A surface that mixes exposed hydrophobic side chains with charged ones poses a chemical problem: a binder must cover the greasy parts without stranding the charges away from water. The target here, a CoA-binding domain-containing protein from Saprospira, offered such a surface to a nanobody. All structures and outcomes below are computed predictions, and real binding may differ.

Target sequence: MSTLIIGASSKPDRYAYEAARRLLAIGETVYPLGYRAGKTAGELDILTSIPADLAVDSITLYLRPELQEEYFEQIVALAPKRIIFNPGTENPAFQQRLQAALPQAEIMAACTLVLINLDQY

Starting nanobody: QVQLQESGGGLVQAGGSLRLSCAASGSTSNIDAMGWYRQAPGKQREFVAISFNEVNTYAGSVKGRFTISRDNAKNTVYLQMNSLEPEDTAVYYCNVMKDFSFYWGQGTQVTVSA

The predicted pose of the binder on its target:
């Protein structure tokens, strides 16, 4: 399975960094998308734009609500099966607009690290 | 090492309220998040609510009925559960995240009768 991380970080003390590490450890293909180029999860390159023809099963967000709007069209174009809003990223209006555009998507508030810990990712 | 002590579970009639508490002790400096999960018989443990960096996040099924609050001075998290329904019947587990480690309480039973 494959996951796009929106809000990837090169800082090892950030939850997005640890999420990338743990997703790789469970065999997930990981596409870390961030504002700045760099490395996450050790040597994995952070993307600053979504590659053409990318297909992912899940999107997990590590962005403050005020930064999310710019990704609306890209998220809709990817049409993932699941979109996860991690703690601190909840945005009811944005989530409602996404659900309207993607009726089949599972849009949920959850902690990605806990889902991995429970074997529920 | 973090130890978690839960309280406040029990039997309540539908429409009623319960307040759960979970106190963390031991190595409690710099706890990142405190939260609640639940597990009904035959189901997987599911997210209920989490408090992370002063932001509260809720599962859709409980939003508007449940309120999480956190007292950082006491390293205690609370779950106020209002308008309880039989579908809320589960064992409720406290969860603490610290330094990317997870600590779980033993769980407290909440039973909502019709």
């Amino acid at each position: 399975m494959s996951t796009l991380i929106i809000g990837a970080s090169s800082k090892p003390d950030r939850y997005a960094y640890e999420a990338a590490r743990r997703l790789l450890a469970i065999g997930e293909t990981v596409y870390p998308l961030g504002y700045r180029a760099g490395k996450t999860a050790g040597e994995l390159d952070i993307l600053t734009s979504i590659p053409a023809d990318l297909a992912v099963d899940s999107i997990t967000l590590y962005l403050r609500p005020e930064l999310q709007e710019e990704y609306f069209e890209q998220i809709v174009a990817l049409a993932p099966k699941r979109i996860i809003f991690n703690p601190g990223t909840e945005n009811p209006a944005f989530q409602q607009r996404l659900q309207a555009a993607l009726p089949q998507a599972e849009i949920m508030a959850a902690c990605t690290l806990v889902l991995i810990n429970l074997d529920q990712y | 090492q973090v130890q978690l002590q839960e309280s406040g579970g029990g039997l309540v009639q539908a429409g009623g309220s319960l307040r759960l508490s979970c106190a963390a002790s031991g190595s409690t400096s710099n706890i990142d998040a405190m939260g609640w999960y639940r597990q009904a018989p035959g189901k997987q443990r599911e997210f209920v609510a989490i408090s992370f960096n002063e932001v509260n996040t809720y599962a859709g099924s409980v939003k508007g009925r449940f309120t999480i609050s956190r007292d950082n001075a006491k390293n205690t998290v609370y779950l106020q559960m209002n308008s309880l329904e039989p579908e809320d019947t589960a064992v409720y587990y406290c969860n603490v995240m610290k330094d990317f480690s997870f600590y779980w309480g033993q769980g407290t039973q909440v039973t909502v009768s019709a």

Numbering is sequential along each chain and follows no antibody scheme. In the starting model, the binder's CDR1 and CDR3 met target residues Asp13, Arg14, Tyr15, Glu18 and Arg22. CDR2 lay against the target's loop residues Pro87, Gly88 and Glu90, while CDR3 and the framework covered a helix bearing Leu113, Val114, Asn117 and Leu118. The starting design was the first running best.

Under Y58L and F102Y, the mutations of trial 1, predicted binding was worse. The binder's Tyr58 in CDR2 had only grazed target Ala109, while Phe102 in CDR3 had rested on Leu113, Val114 and Asn117. A hydroxyl may be awkward on that largely nonpolar patch, but the variant could not be placed reliably, so its contacts were unknown.

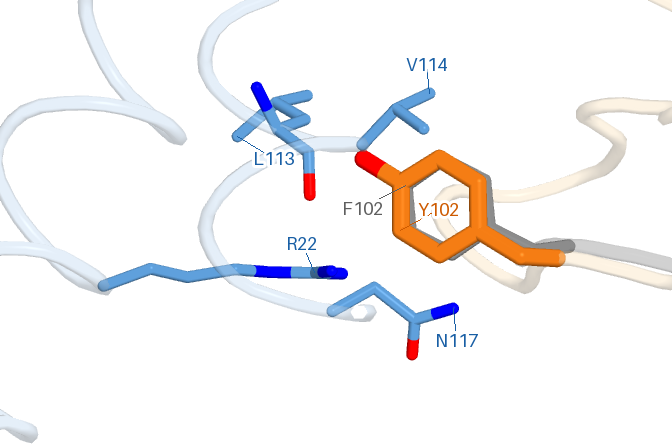
F102Y is shown with the old side chain in gray, the new one in orange, and target Arg22, Leu113, Val114 and Asn117 in blue. Only one of the repeated predictions is pictured each time, with dashes for its possible hydrogen bonds; a bond that most other predictions lack is treated as absent in the text.

As a variant of the running best, T57D with F100K (trial 2) was predicted to be a weaker binder. Thr57 in CDR2 had touched target Glu90 and Ala109, and Phe100 in CDR3 had lain across Asp13, Arg14, Tyr15 and Glu18. An aspartate beside Glu90 could be repelled, although no dependable pose emerged to confirm this.

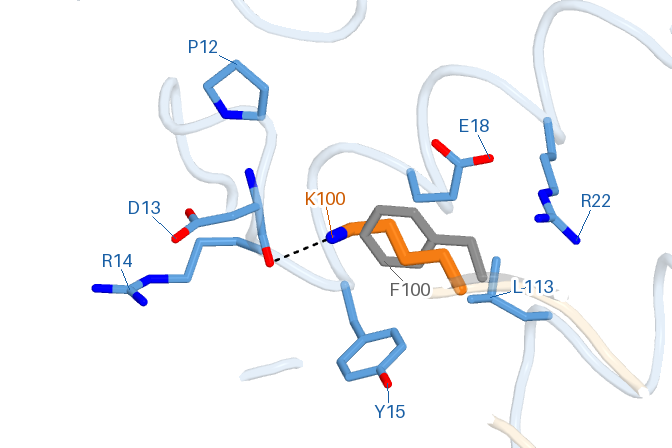
F100K is shown with target Asp13, Arg14, Tyr15 and Glu18.

In trial 3, I50T and F102W were expected to render the binder far less potent than the running best. Ile50 in CDR2 had leaned on target Pro87. Threonine offers that ring less hydrocarbon, and tryptophan needs more room on the helix than Phe102 did. Either could have mattered, as the binding mode was uncertain.

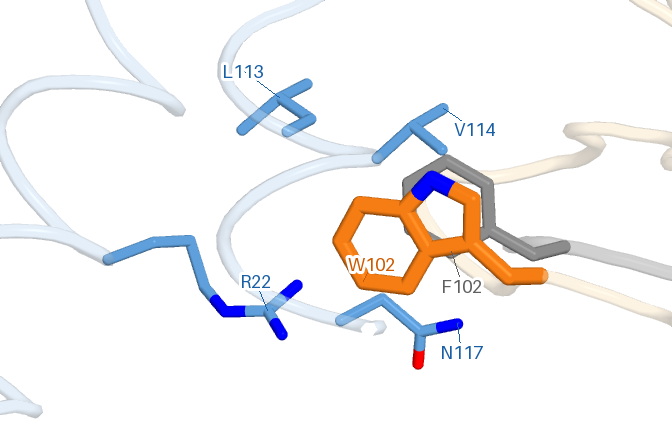
F102W is shown with target Leu113, Val114 and Asn117.

Under V55E and M97F, in trial 4, modelled binding was far worse. Val55 in CDR2 had covered target Gly88, and Met97 in CDR3 had reached Tyr15 and Cys111. The pair put a charge on one nonpolar contact and a rigid ring on another, and again no trustworthy complex resulted.

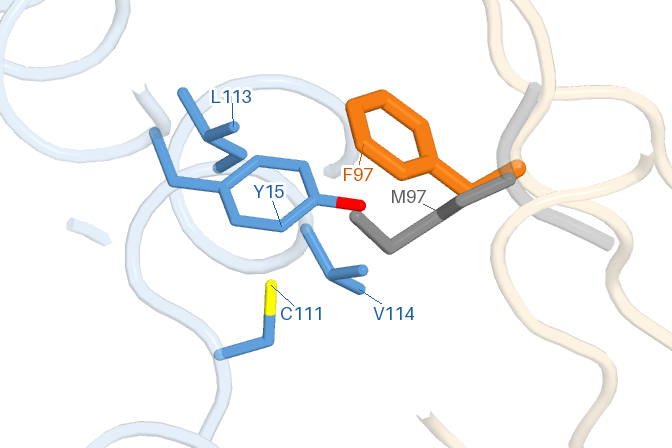
M97F is shown with target Tyr15, Cys111, Leu113 and Val114.

The variant of trial 5, I50L with F100L, was predicted to be a far stronger binder and became the running best. Leu50 kept the contact with target Pro87, and the binder's Phe52 now also reached Gly88. Leu100 gave up Arg14 but held Asp13, Tyr15 and Glu18, and its backbone hydrogen-bonded to Tyr15 as well as Arg22. A smaller side chain may have let CDR3 settle closer, though the credit could not be divided between the mutations.

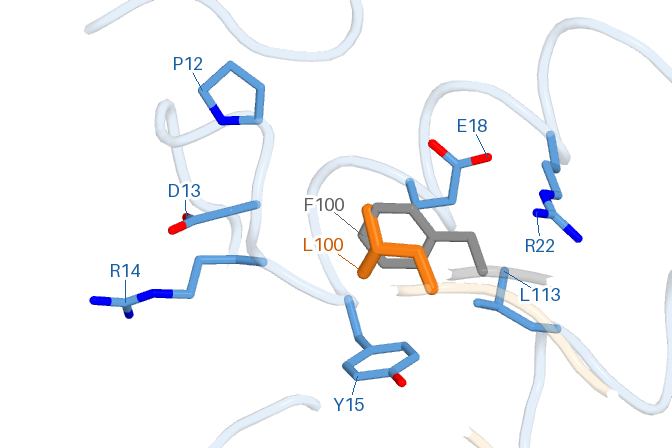
F100L is shown with target Asp13, Tyr15, Glu18 and Arg22.

T57N and F102Y, in trial 6, were expected to make the binder less potent than this new running best. Asn57 preserved the hydrogen bond that Thr57 now made to target Glu90. Tyr102 gained hydrogen bonds to Arg22 and Asn117 but left Val114. Exposed hydrogen bonds compete with water and may not repay lost hydrophobic packing.

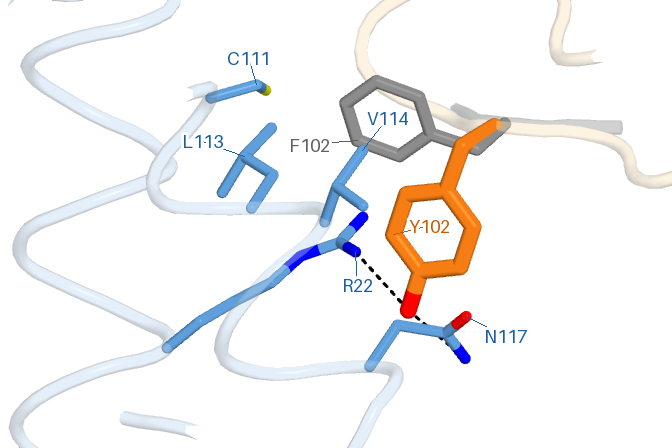
F102Y is shown with target Arg22, Leu113, Val114 and Asn117.

Under F52N and D99Y (trial 7), computed binding was far worse. Phe52 in CDR2 had covered target Pro87 and Gly88, whereas Asn52 made no lasting contact. In CDR3, Asp99 had only brushed Tyr15, and Tyr99 did little more. Losing the ring was the likelier cause, since proline and glycine offer a shallow surface well suited to an aromatic face.

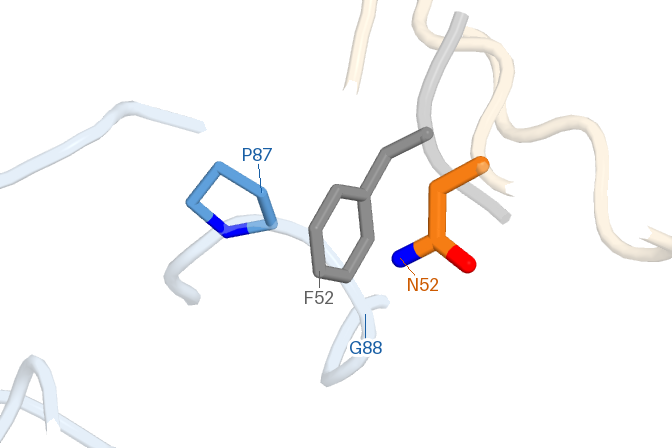
F52N is shown with target Pro87 and Gly88.

In trial 8, L50F with T57A gave a binder predicted to be weaker than the running best. Phe50 still sat on target Pro87, so its extra bulk found no new partner. Ala57 still touched Glu90 but lacked the hydroxyl to hydrogen-bond with it. The binder's Phe47 picked up Ala109, apparently without compensating.

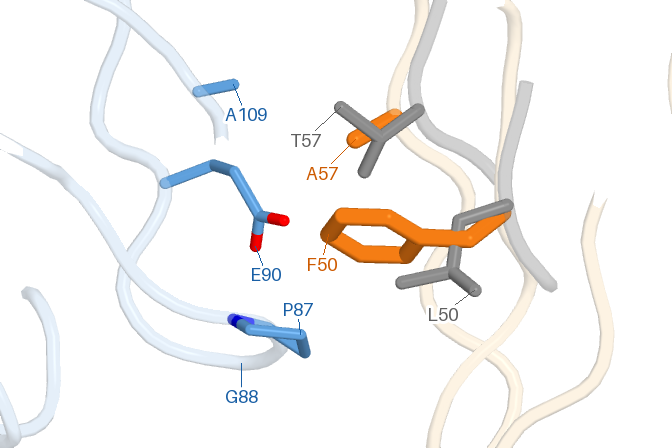
L50F and T57A are shown with target Pro87, Gly88, Glu90 and Ala109.

S101N and F102M, in trial 9, were expected to render the binder more potent, and both were carried forward. In CDR3, Ser101 had made no stable contact, while Asn101 just reached target Arg22. Met102 kept Leu113 and Val114 and added Asn117. A flexible methionine may follow the helix surface better than a flat ring, but neither mutation was tested alone.

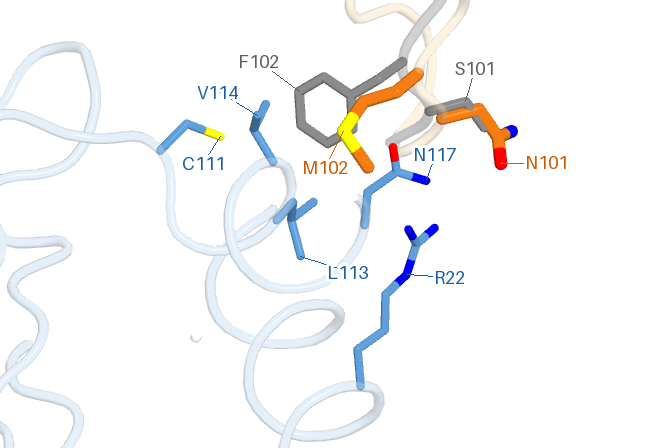
F102M and S101N are shown with target Arg22, Leu113, Val114 and Asn117.

Under T57S and L100F, in trial 10, predicted binding was worse. Ser57 retained the hydrogen bond to target Glu90. The restored Phe100 regained Arg14 but lost the backbone hydrogen bond to Tyr15, and the binder's Phe52 shifted from Gly88 to Tyr15. This reversed contact changes from trial 5, suggesting that a ring at position 100 altered how the whole binder sat.

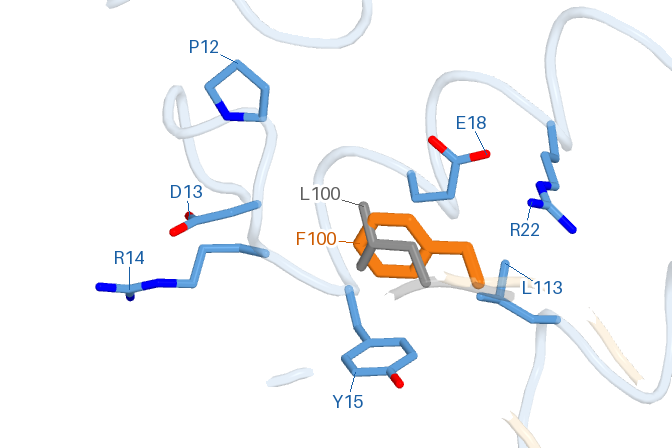
L100F is shown with target Asp13, Arg14, Tyr15, Glu18 and Arg22.

As a variant of the running best, A33G with L100V (trial 11) was computed to be a stronger binder and took its place. Position 33 in CDR1 had no persistent target contact before or after. Val100 touched Asp13, Arg14, Tyr15 and Glu18 and kept the backbone bond to Arg22, while the backbone bond to Tyr15 passed to the binder's Lys98. Met97 gained Pro87, although Met102 lost Asn117. Trimming either side chain may have allowed a closer fit.

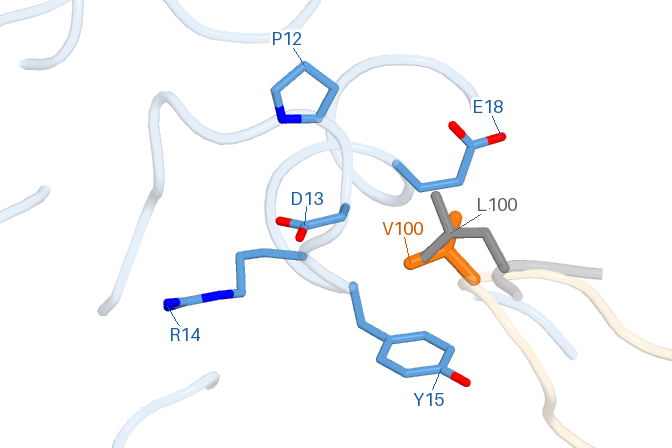
L100V is shown with target Asp13, Arg14, Tyr15 and Glu18.

In trial 12, L50I and V100F were predicted to leave the binder far less potent. Both restored starting residues. Ile50 still met target Pro87, and Phe100 even added Leu113. However, Phe52 lost Gly88, Met97 lost Pro87, and Lys98 lost its bond to Tyr15. A large side chain can apparently gain contacts for itself while costing other residues theirs.

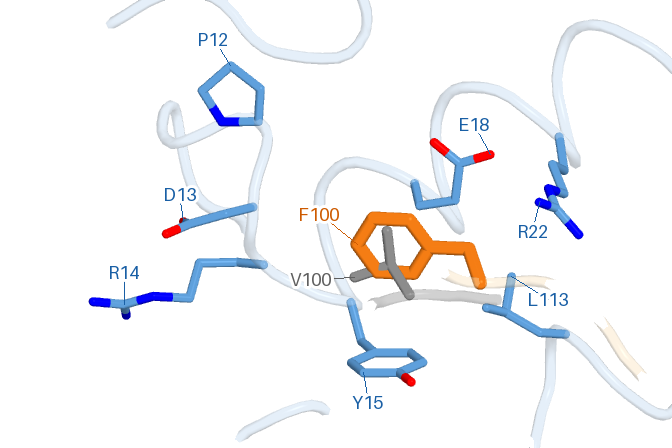
V100F is shown with target Asp13, Arg14, Tyr15, Glu18 and Leu113.

Under D32N and F52R, in trial 13, expected binding was far worse. Asp32 in CDR1 had hydrogen-bonded to target Tyr15, and an amide is a weaker acceptor than a carboxylate. Arginine put a charge where Phe52 had covered Pro87 and Gly88. Both were plausible liabilities, but the variant's position was too uncertain to separate them.

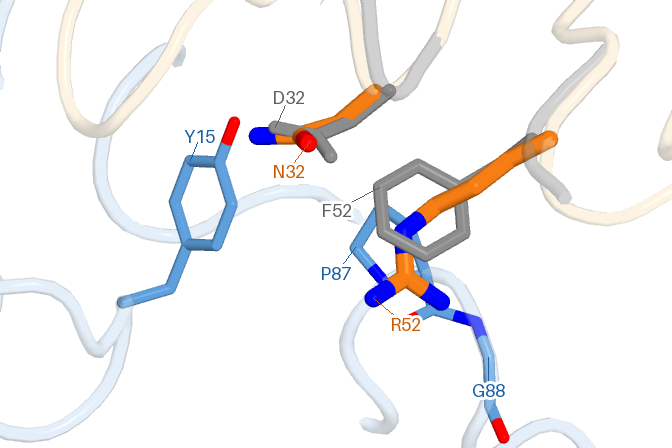
F52R and D32N are shown with target Tyr15, Pro87 and Gly88, with the variant laid onto the earlier design's pose.

Trial 14 combined M97W with M102I and gave a far weaker predicted binder. Trp97 kept target Tyr15 and Cys111 but traded Pro87 for Val114. Ile102 held Leu113 and Val114 but missed Cys111, which Met102 had reached in the running best. Lys98 also lost its bond to Tyr15. Bulky or branched replacements perhaps fitted this space less well than the slender methionines.

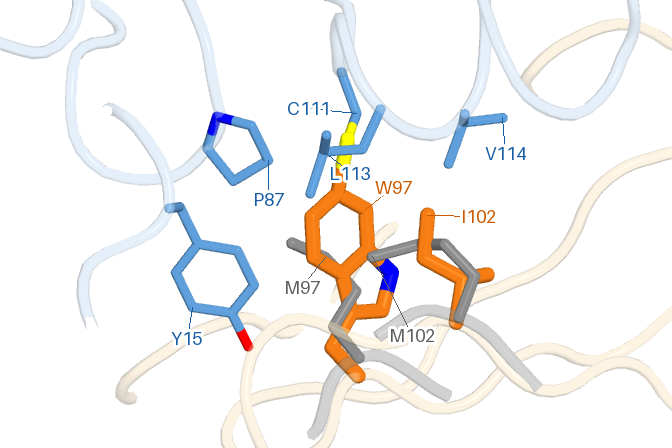
M97W and M102I are shown with target Tyr15, Pro87, Cys111, Leu113 and Val114.

V100K and N101S, in trial 15, were expected to lower the binder's potency. Lys100 hydrogen-bonded to the backbone of target Asp13 and reached Leu113, but Ser101 could not keep the hydrogen bond that Asn101 had by now formed with Arg22. Phe52, Met97 and Lys98 lost the same contacts as in trial 12, again consistent with too much bulk at position 100.

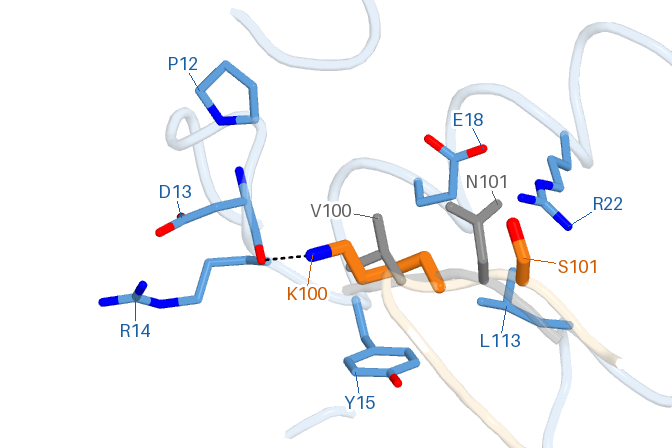
V100K and N101S are shown with target Asp13, Tyr15, Glu18, Arg22 and Leu113.

Under D32K and K98L (trial 16), modelled binding was worse. Lys32 still lay against target Tyr15 but made no hydrogen bond to it. Leu98 in CDR3 came away from the target, the binder's Asp99 took over the backbone bond to Tyr15, and Met97 lost Cys111. The result suggested that Tyr15 prefers an acceptor at position 32, though either mutation could have contributed.

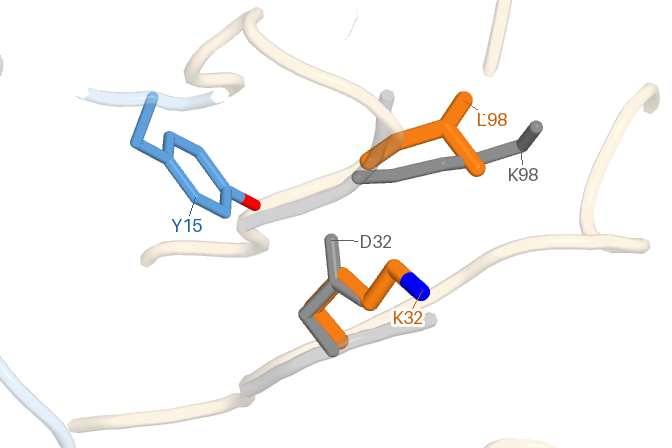
D32K and K98L are shown with target Tyr15.

As a variant of the running best, F52L with T57I (trial 17) was predicted to be a far weaker binder. Leu52 held target Pro87 but not Gly88. Ile57 added Pro87 while setting pure hydrocarbon against charged Glu90, and Met97 lost both Pro87 and Cys111. Hydrophobicity alone did not seem to replace the broad face of Phe52.

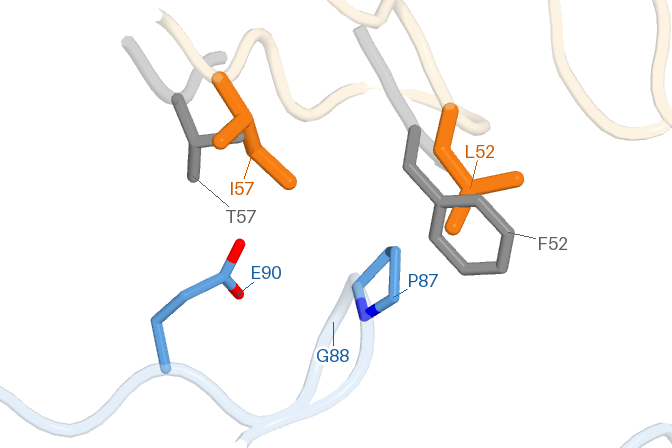
T57I and F52L are shown with target Pro87, Gly88 and Glu90.

In trial 18, N95W and V100P were expected to render the binder less potent. Asn95 at the base of CDR3 had scarcely met target Val114, whereas Trp95 packed against it and Cys111, which Met97 lost. Pro100 kept only Asp13 and Glu18. Asp99 gained bonds to Tyr15, but the hydrogen bonds from Lys98 to Tyr15 and from positions 100 and 101 to Arg22 disappeared. Proline's constrained backbone may have reshaped the loop.

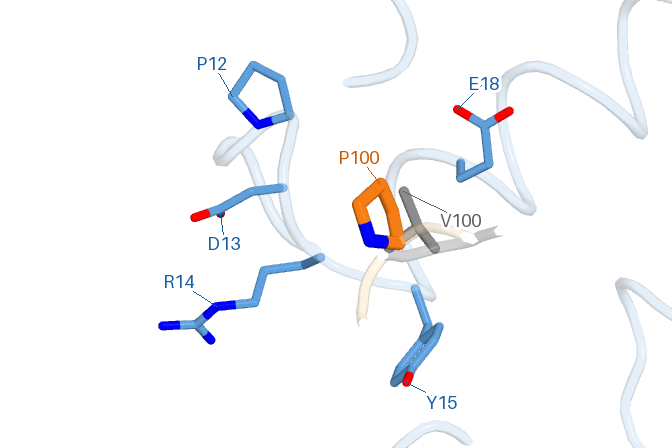
V100P is shown with target Asp13, Arg14, Tyr15 and Glu18.

The best design overall came from trial 11. It carried A33G, I50L, F100V, S101N and F102M, had a confidently modelled interface, and was predicted to bind far better than the start.

Final nanobody: QVQLQESGGGLVQAGGSLRLSCAASGSTSNIDGMGWYRQAPGKQREFVALSFNEVNTYAGSVKGRFTISRDNAKNTVYLQMNSLEPEDTAVYYCNVMKDVNMYWGQGTQVTVSA

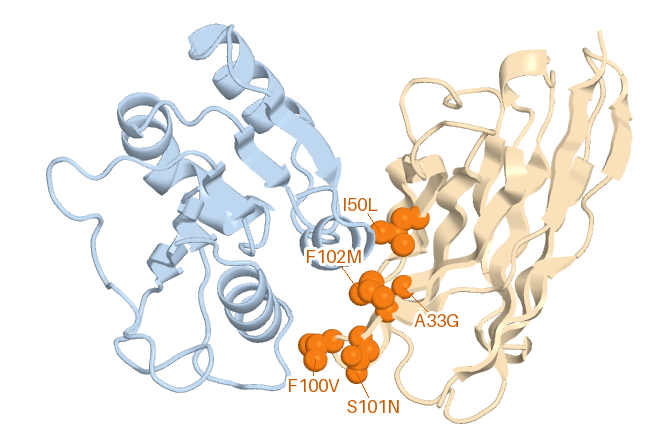
The final complex is shown with the target in pale blue, the binder in pale orange, and side chains that differ from the start as orange spheres.

Because mutations came in pairs, preferences at single positions remain inferences. On the target's Pro87 and Gly88, the predictions favor leucine at binder position 50 and an aromatic ring at 52, with a small polar threonine at 57 beside Glu90. Around Tyr15 and Arg22, they favor the acceptor Asp32, a compact aliphatic residue at 100, Asn101, and a CDR3 backbone free to form hydrogen bonds. Flexible methionines at 97 and 102 suit the surface around Cys111, while framework Tyr37, Arg45 and Trp104, which were never varied, cover Val114 and Leu118. The predictions disfavor removing the ring at 52, placing rings at 97, 100 or 102, putting lysine or proline at 100, and trading close nonpolar packing for exposed hydrogen bonds.